Editing a minibinder against a Copia-like domain

The starting design is a helical minibinder of 93 residues, modelled against a retrotransposon Copia-like N-terminal domain-containing protein from Solanaceae.

Target: MSNLSKLEFVALDVTGKNYLSWVLNAEIHLAAKGFDATITQGNEASSQDKAKTMIFIHHHLDEGLKIEYLTVKDSLELWTDLKERYDHLKATMLPTARYE

Starting design: DERKRREEFADKLKIEFLKILEKEFKKFKIEDKDDKELIENIKEEIKEVIQNLGEFVKESDMSEKEMYKLFETKLKAPNKYVKEILEERRKKQ

The binder lays its second helix along a target helix: I42, E45, V49 and F56 cover the stretch from the target's L20 to A32. From the binder's third helix, L70, F71 and K74 gather around the target's I28, and K74 forms a salt bridge with the target's E27. At the other end, the binder's L38 rests against the target's L94.

Every structure and outcome here is computed, and none is measured. Each step edits the binder and is compared with the best design so far.

1. F56Y adds a hydroxyl to a ring that lies against the target's I28, H29 and A32. Predicted binding is weaker. The tyrosine hydrogen-bonds to the target's N25 but leaves A32, and the binder's V49 and L70 lose touch with the target's N25 and I28, respectively. The larger, more polar ring may disturb more packing than its hydrogen bond repays.

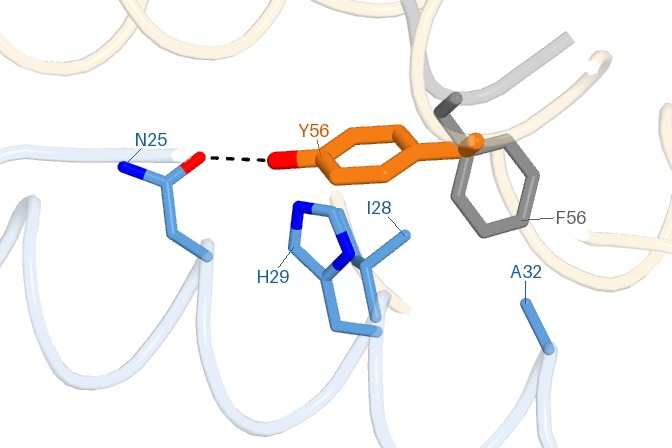
F56Y beside the target's N25, I28, H29 and A32, with the old side chain in gray, the new one in orange and target residues in blue. These views use one predicted model apiece and draw its polar contacts as dashes; the description keeps to bonds found in a majority of the models.

2. E45R/I46V/R89Y changes three positions. E45 touches the target's L20 and hydrogen-bonds to the backbone of its S21, I46 only grazes its L20 and L24, and R89 has no lasting contact. The result is a predicted loss. The binder shifts, with R45 and V46 against the target's L20 and Y89 against its L94. Losing the glutamate's side-chain hydrogen bond may be the cost, but the three edits cannot be separated.

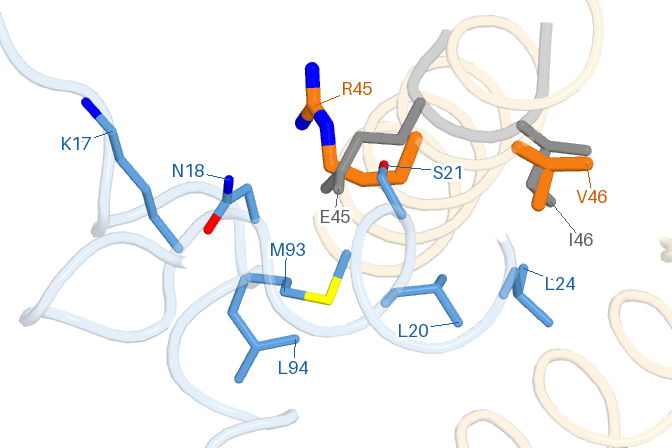
E45R and I46V near the target's N18, L20, S21 and L24.

3. E45W alone puts a large aromatic ring in place of the glutamate beside the target's L20 and S21. This is predicted to weaken binding sharply, and the binder has no reliable placement. Tryptophan cannot accept a hydrogen bond as a carboxylate does, and it probably crowds the site too. The starting design remains the best so far.

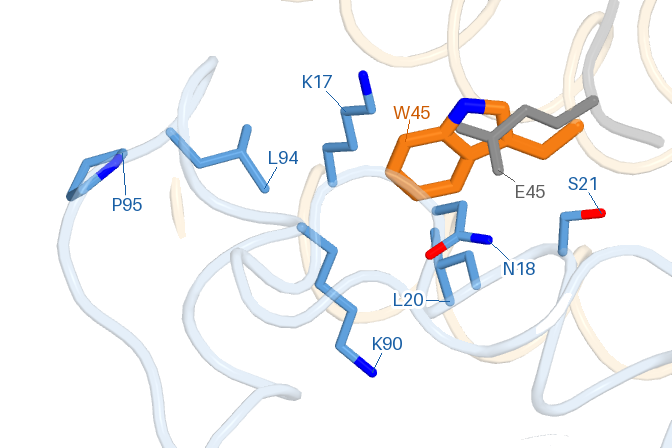
E45W near the target's K17, N18, L20 and S21.

4. E45T/K74N/Y81E shortens that same glutamate, replaces the lysine lying against the target's E27 and I28, and swaps a tyrosine that brushes its D87 and K90. Predicted binding is much weaker, and how the chains meet becomes uncertain. Shorter side chains at 45 and 74 may fall short of their polar partners, though no single edit can be blamed.

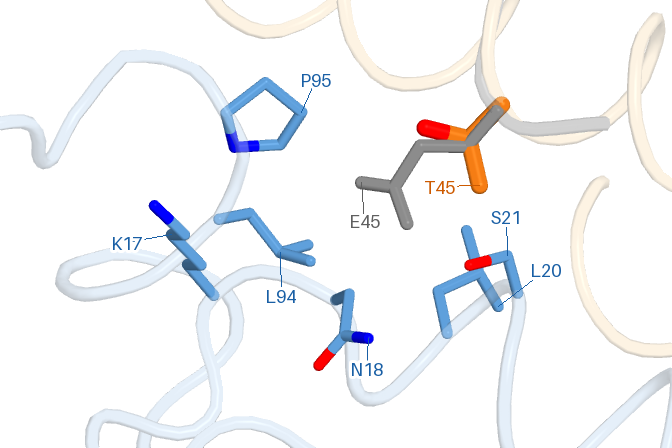
E45T laid onto the earlier design's pose, near the target's N18, L20 and S21.

5. R89F replaces an arginine on the binder's fourth helix that has no regular partner on the target. It brings a predicted gain and is carried forward. The phenylalanine makes no lasting contact either, but the binder shifts: E37 meets the target's L94, and N41 lies against its M93 and hydrogen-bonds to that residue's backbone. The effect looks indirect, perhaps through the way the binder's own helices settle.

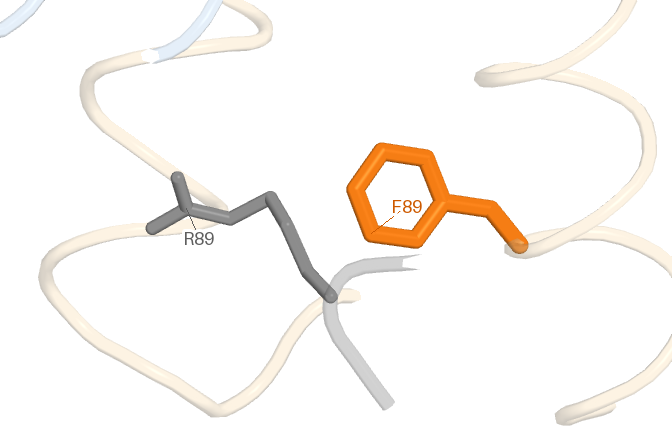
R89F with the old binder laid onto the new pose, and no target residue close enough to be drawn.

6. K74M removes the charge from a side chain that touches the target's E27 and I28, though without its starting salt bridge in the current pose. The predicted loss is large, leaving no trustworthy model of the complex. Methionine has similar reach and could still offer a nonpolar surface, so a positive charge near the target's E27 is probably what matters.

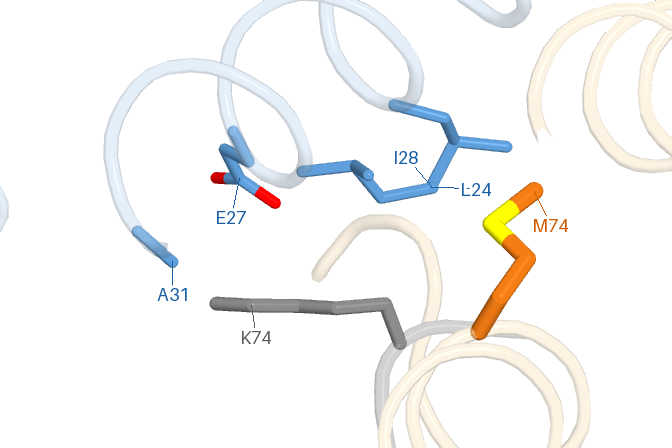
K74M laid onto the earlier design's pose, beside the target's L24, E27, I28 and A31.

7. P78G changes a loop proline that rests on the target's L24. Predicted binding falls steeply, and the binder finds no clear position. Glycine offers no side chain to cover the leucine and frees a backbone that proline holds stiff. Either could account for the result.

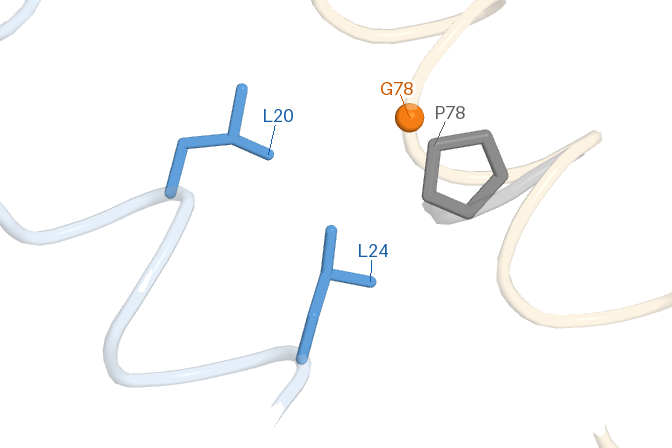
P78G near the target's L20 and L24.

8. N52Y enlarges a residue that only skims the target's E8, F9 and N25. The edit is predicted to weaken binding greatly. The ring does settle against the target's E8 and F9, and the binder's Y81 reaches the target's L20, but F71 comes away from the target's I28. Bulk here may pry open the existing interface.

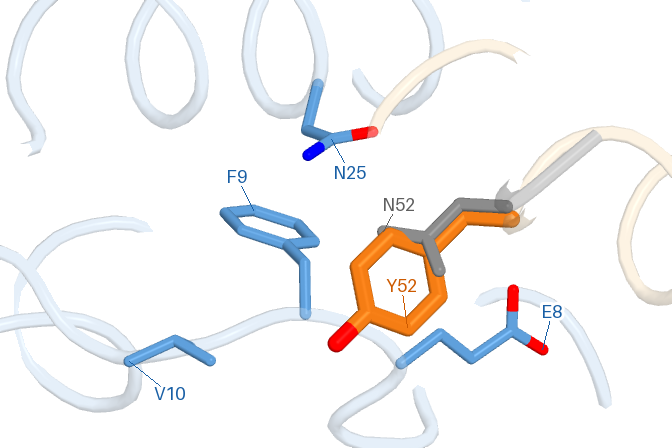
N52Y beside the target's E8, F9, V10 and N25.

9. E55K reverses the charge of a second-helix residue with no consistent target contact. Predicted binding is weaker. The lysine reaches the target's E8, which looks like a good charge match, so the contacts do not explain the loss. The best design so far still carries only R89F.

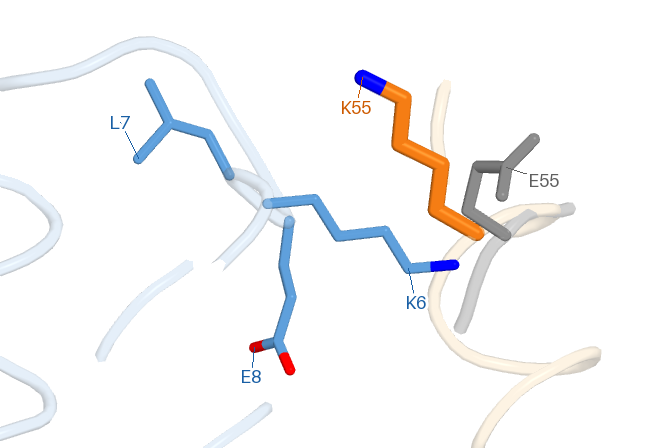
E55K near the target's K6, L7 and E8.

10. E7D/I46L/Y81M combines edits on three helices. E7 has no target contact, I46 grazes the target's L20 and L24, and Y81 now touches its D87. Together they are predicted to strengthen binding, and all are kept. L46 sits against the target's L20, while M81 spreads across its D87, H88 and L89. The binder's E48 also meets the target's S21, L70 regains the target's I28, and the K74 salt bridge returns. Leucine and flexible methionine may fit these surfaces more closely, but the credit belongs to the set.

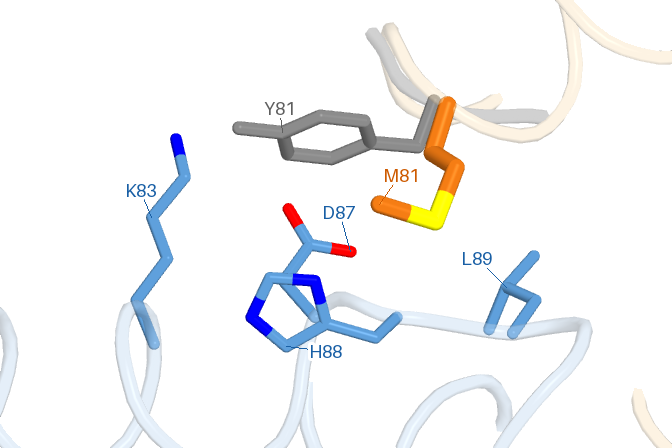
Y81M beside the target's D87, H88 and L89.

11. E37D/E45D/E59R shortens two glutamates and reverses the charge of a third. E37 touches the target's L94, and E59 is just within reach of its K6. E45 now contacts the target's N18, L20, S21 and M93, hydrogen-bonding to both the backbone and side chain of S21. A large predicted loss follows, with no dependable pose. Aspartate keeps the charge at 45 but may lack the reach, although the other edits could contribute.

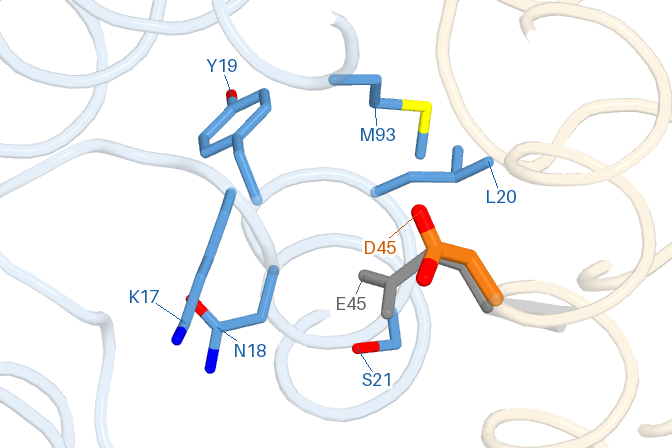
E45D laid onto the earlier design's pose, near the target's N18, L20, S21 and M93.

12. E37R/I42V/E48S alters three contacts on the second helix: E37 with the target's L94, I42 with its L20, L89 and M93, and E48 with its S21. Predicted binding is far weaker, and the binder's placement is unresolved. Valine may underfill the hydrophobic patch, and arginine may be repelled by the target's nearby R98. Neither edit is tested alone.

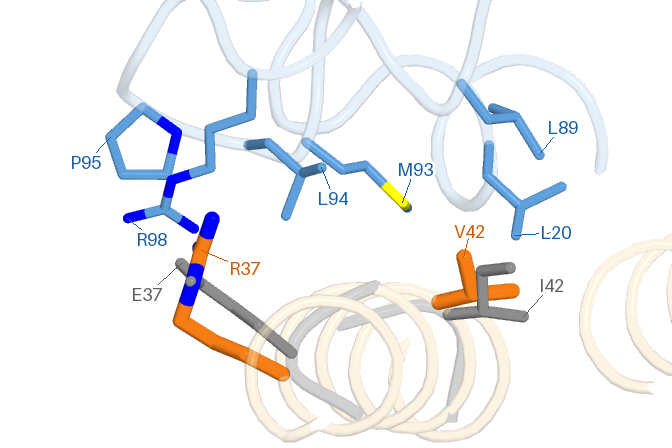
I42V and E37R laid onto the earlier design's pose, near the target's L20, L89, M93, L94 and R98.

13. L38F/N79L/M81R replaces a leucine nestled among the target's K90, M93 and L94, an asparagine touching its L20, and the methionine across its D87, H88 and L89. The combination is predicted to weaken binding severely and gives no convincing complex. A rigid ring at 38 or a charge at 81 could spoil the packing, but the cause remains open.

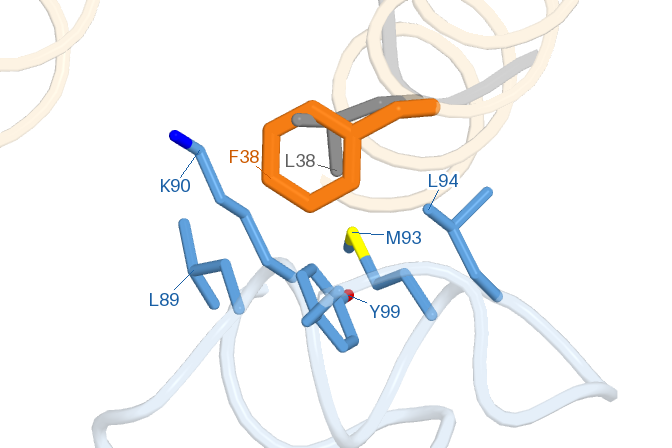
L38F laid onto the earlier design's pose, near the target's K90, M93 and L94.

14. L38E alone puts an acid in place of the leucine against the target's K90, M93 and L94. This is a large predicted loss, with no settled binding position. Although the target's lysine could offer a charge partner, burying a carboxylate against methionine and leucine is probably too costly.

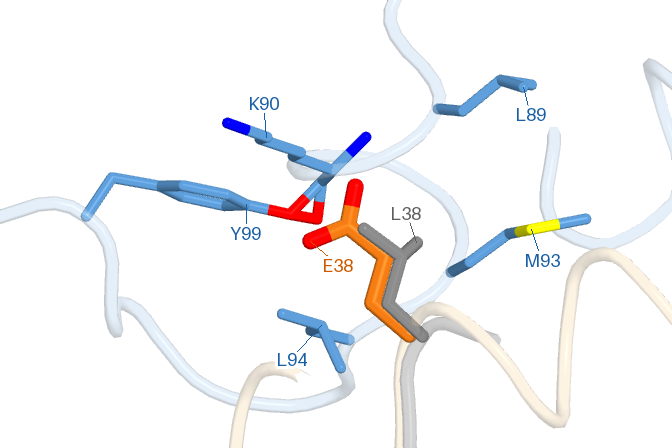
L38E laid onto the earlier design's pose, beside the target's L89, K90, M93 and L94.

15. N41F replaces the asparagine that touches the target's M93 and hydrogen-bonds to its backbone. Predicted binding is much weaker, and the pose becomes unreliable. A phenyl ring cannot make that bond and needs more room. Even beside a hydrophobic side chain, the target's backbone seems to need a polar partner.

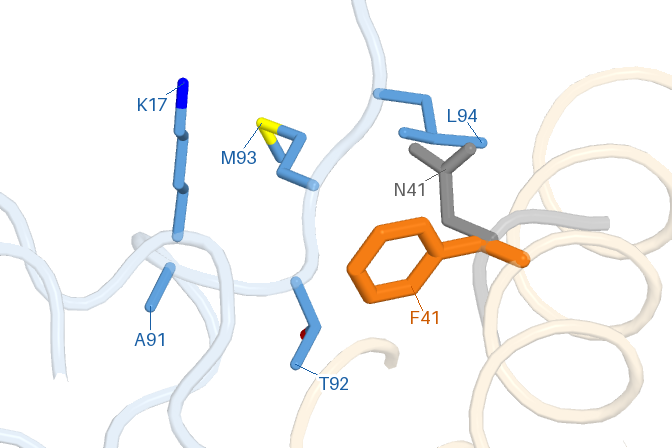
N41F near the target's T92, M93 and L94.

16. F56V shrinks the side chain lying against the target's I28, H29 and A32. Predicted binding is stronger, and the edit is kept. Valine still touches the target's I28 and H29, while the binder's N52 now meets the target's N25 and hydrogen-bonds to its H29. The binder's L70 loses its contact with I28. Taken with F56Y, this suggests that a smaller nonpolar group lets the helix sit closer.

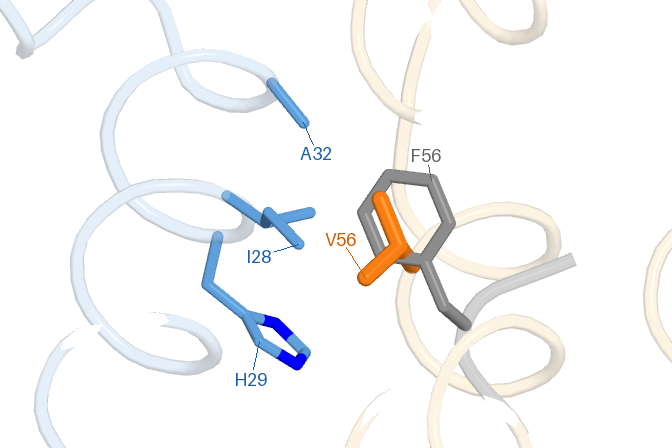
F56V beside the target's I28, H29 and A32.

17. D34S changes an aspartate at the fringe of the target's L94 and T96. The outcome is a predicted loss, so the edit is dropped. Serine makes no lasting contact, the binder's L38 leaves the target's K90, and N41 and I42 lose their packing against the target's M93. The aspartate may help hold this end of the helix in place.

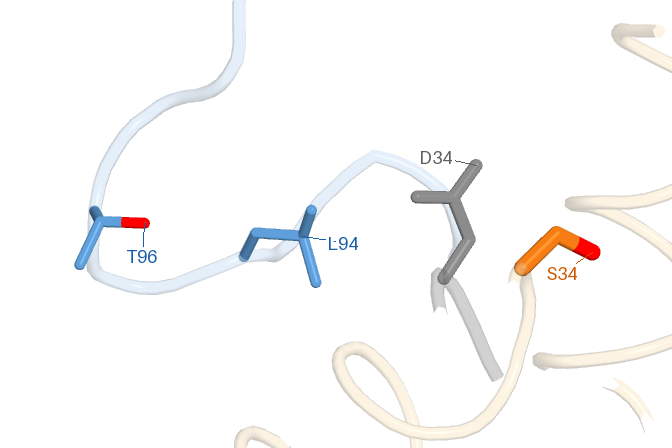
D34S near the target's L94 and T96.

The best design overall comes from step 16. It carries E7D/I46L/F56V/Y81M/R89F, and its predicted binding is far stronger than the starting design's, with a confidently modelled interface.

Final design: DERKRRDEFADKLKIEFLKILEKEFKKFKIEDKDDKELIENIKEELKEVIQNLGEVVKESDMSEKEMYKLFETKLKAPNKMVKEILEEFRKKQ

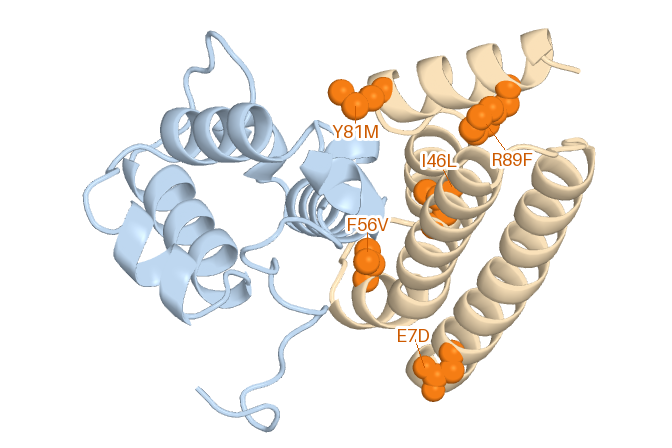
The whole final complex, with the target in pale blue, the binder in pale orange and the side chains that differ from the start as orange spheres.

For this target, the predictions favor a long helix with moderately sized nonpolar side chains. The binder's L38, I42 and L46 cover the patch around the target's L20, M93 and L94, while V49 and V56 follow the target helix from S21 to H29. Around them, the binder's F71 meets the target's I28, a rigid P78 covers its L24, and M81 spans its D87 to L89. The evidence for L46 and M81 comes only from a combined edit.

The predictions also favor a few well-placed polar groups: glutamate at binder position 45 for the target's S21, asparagine at 41 for its M93 backbone, asparagine at 52 for its H29, and a positive charge at 74 for its E27. Aspartate at 34 and phenylalanine at 89 seem to help indirectly.

They argue against large rings at binder positions 41, 45, 52 and 56, an acid at 38, lysine at 55 and glycine at 78. A new contact alone is a poor guide here, since several edits add one and still weaken predicted binding.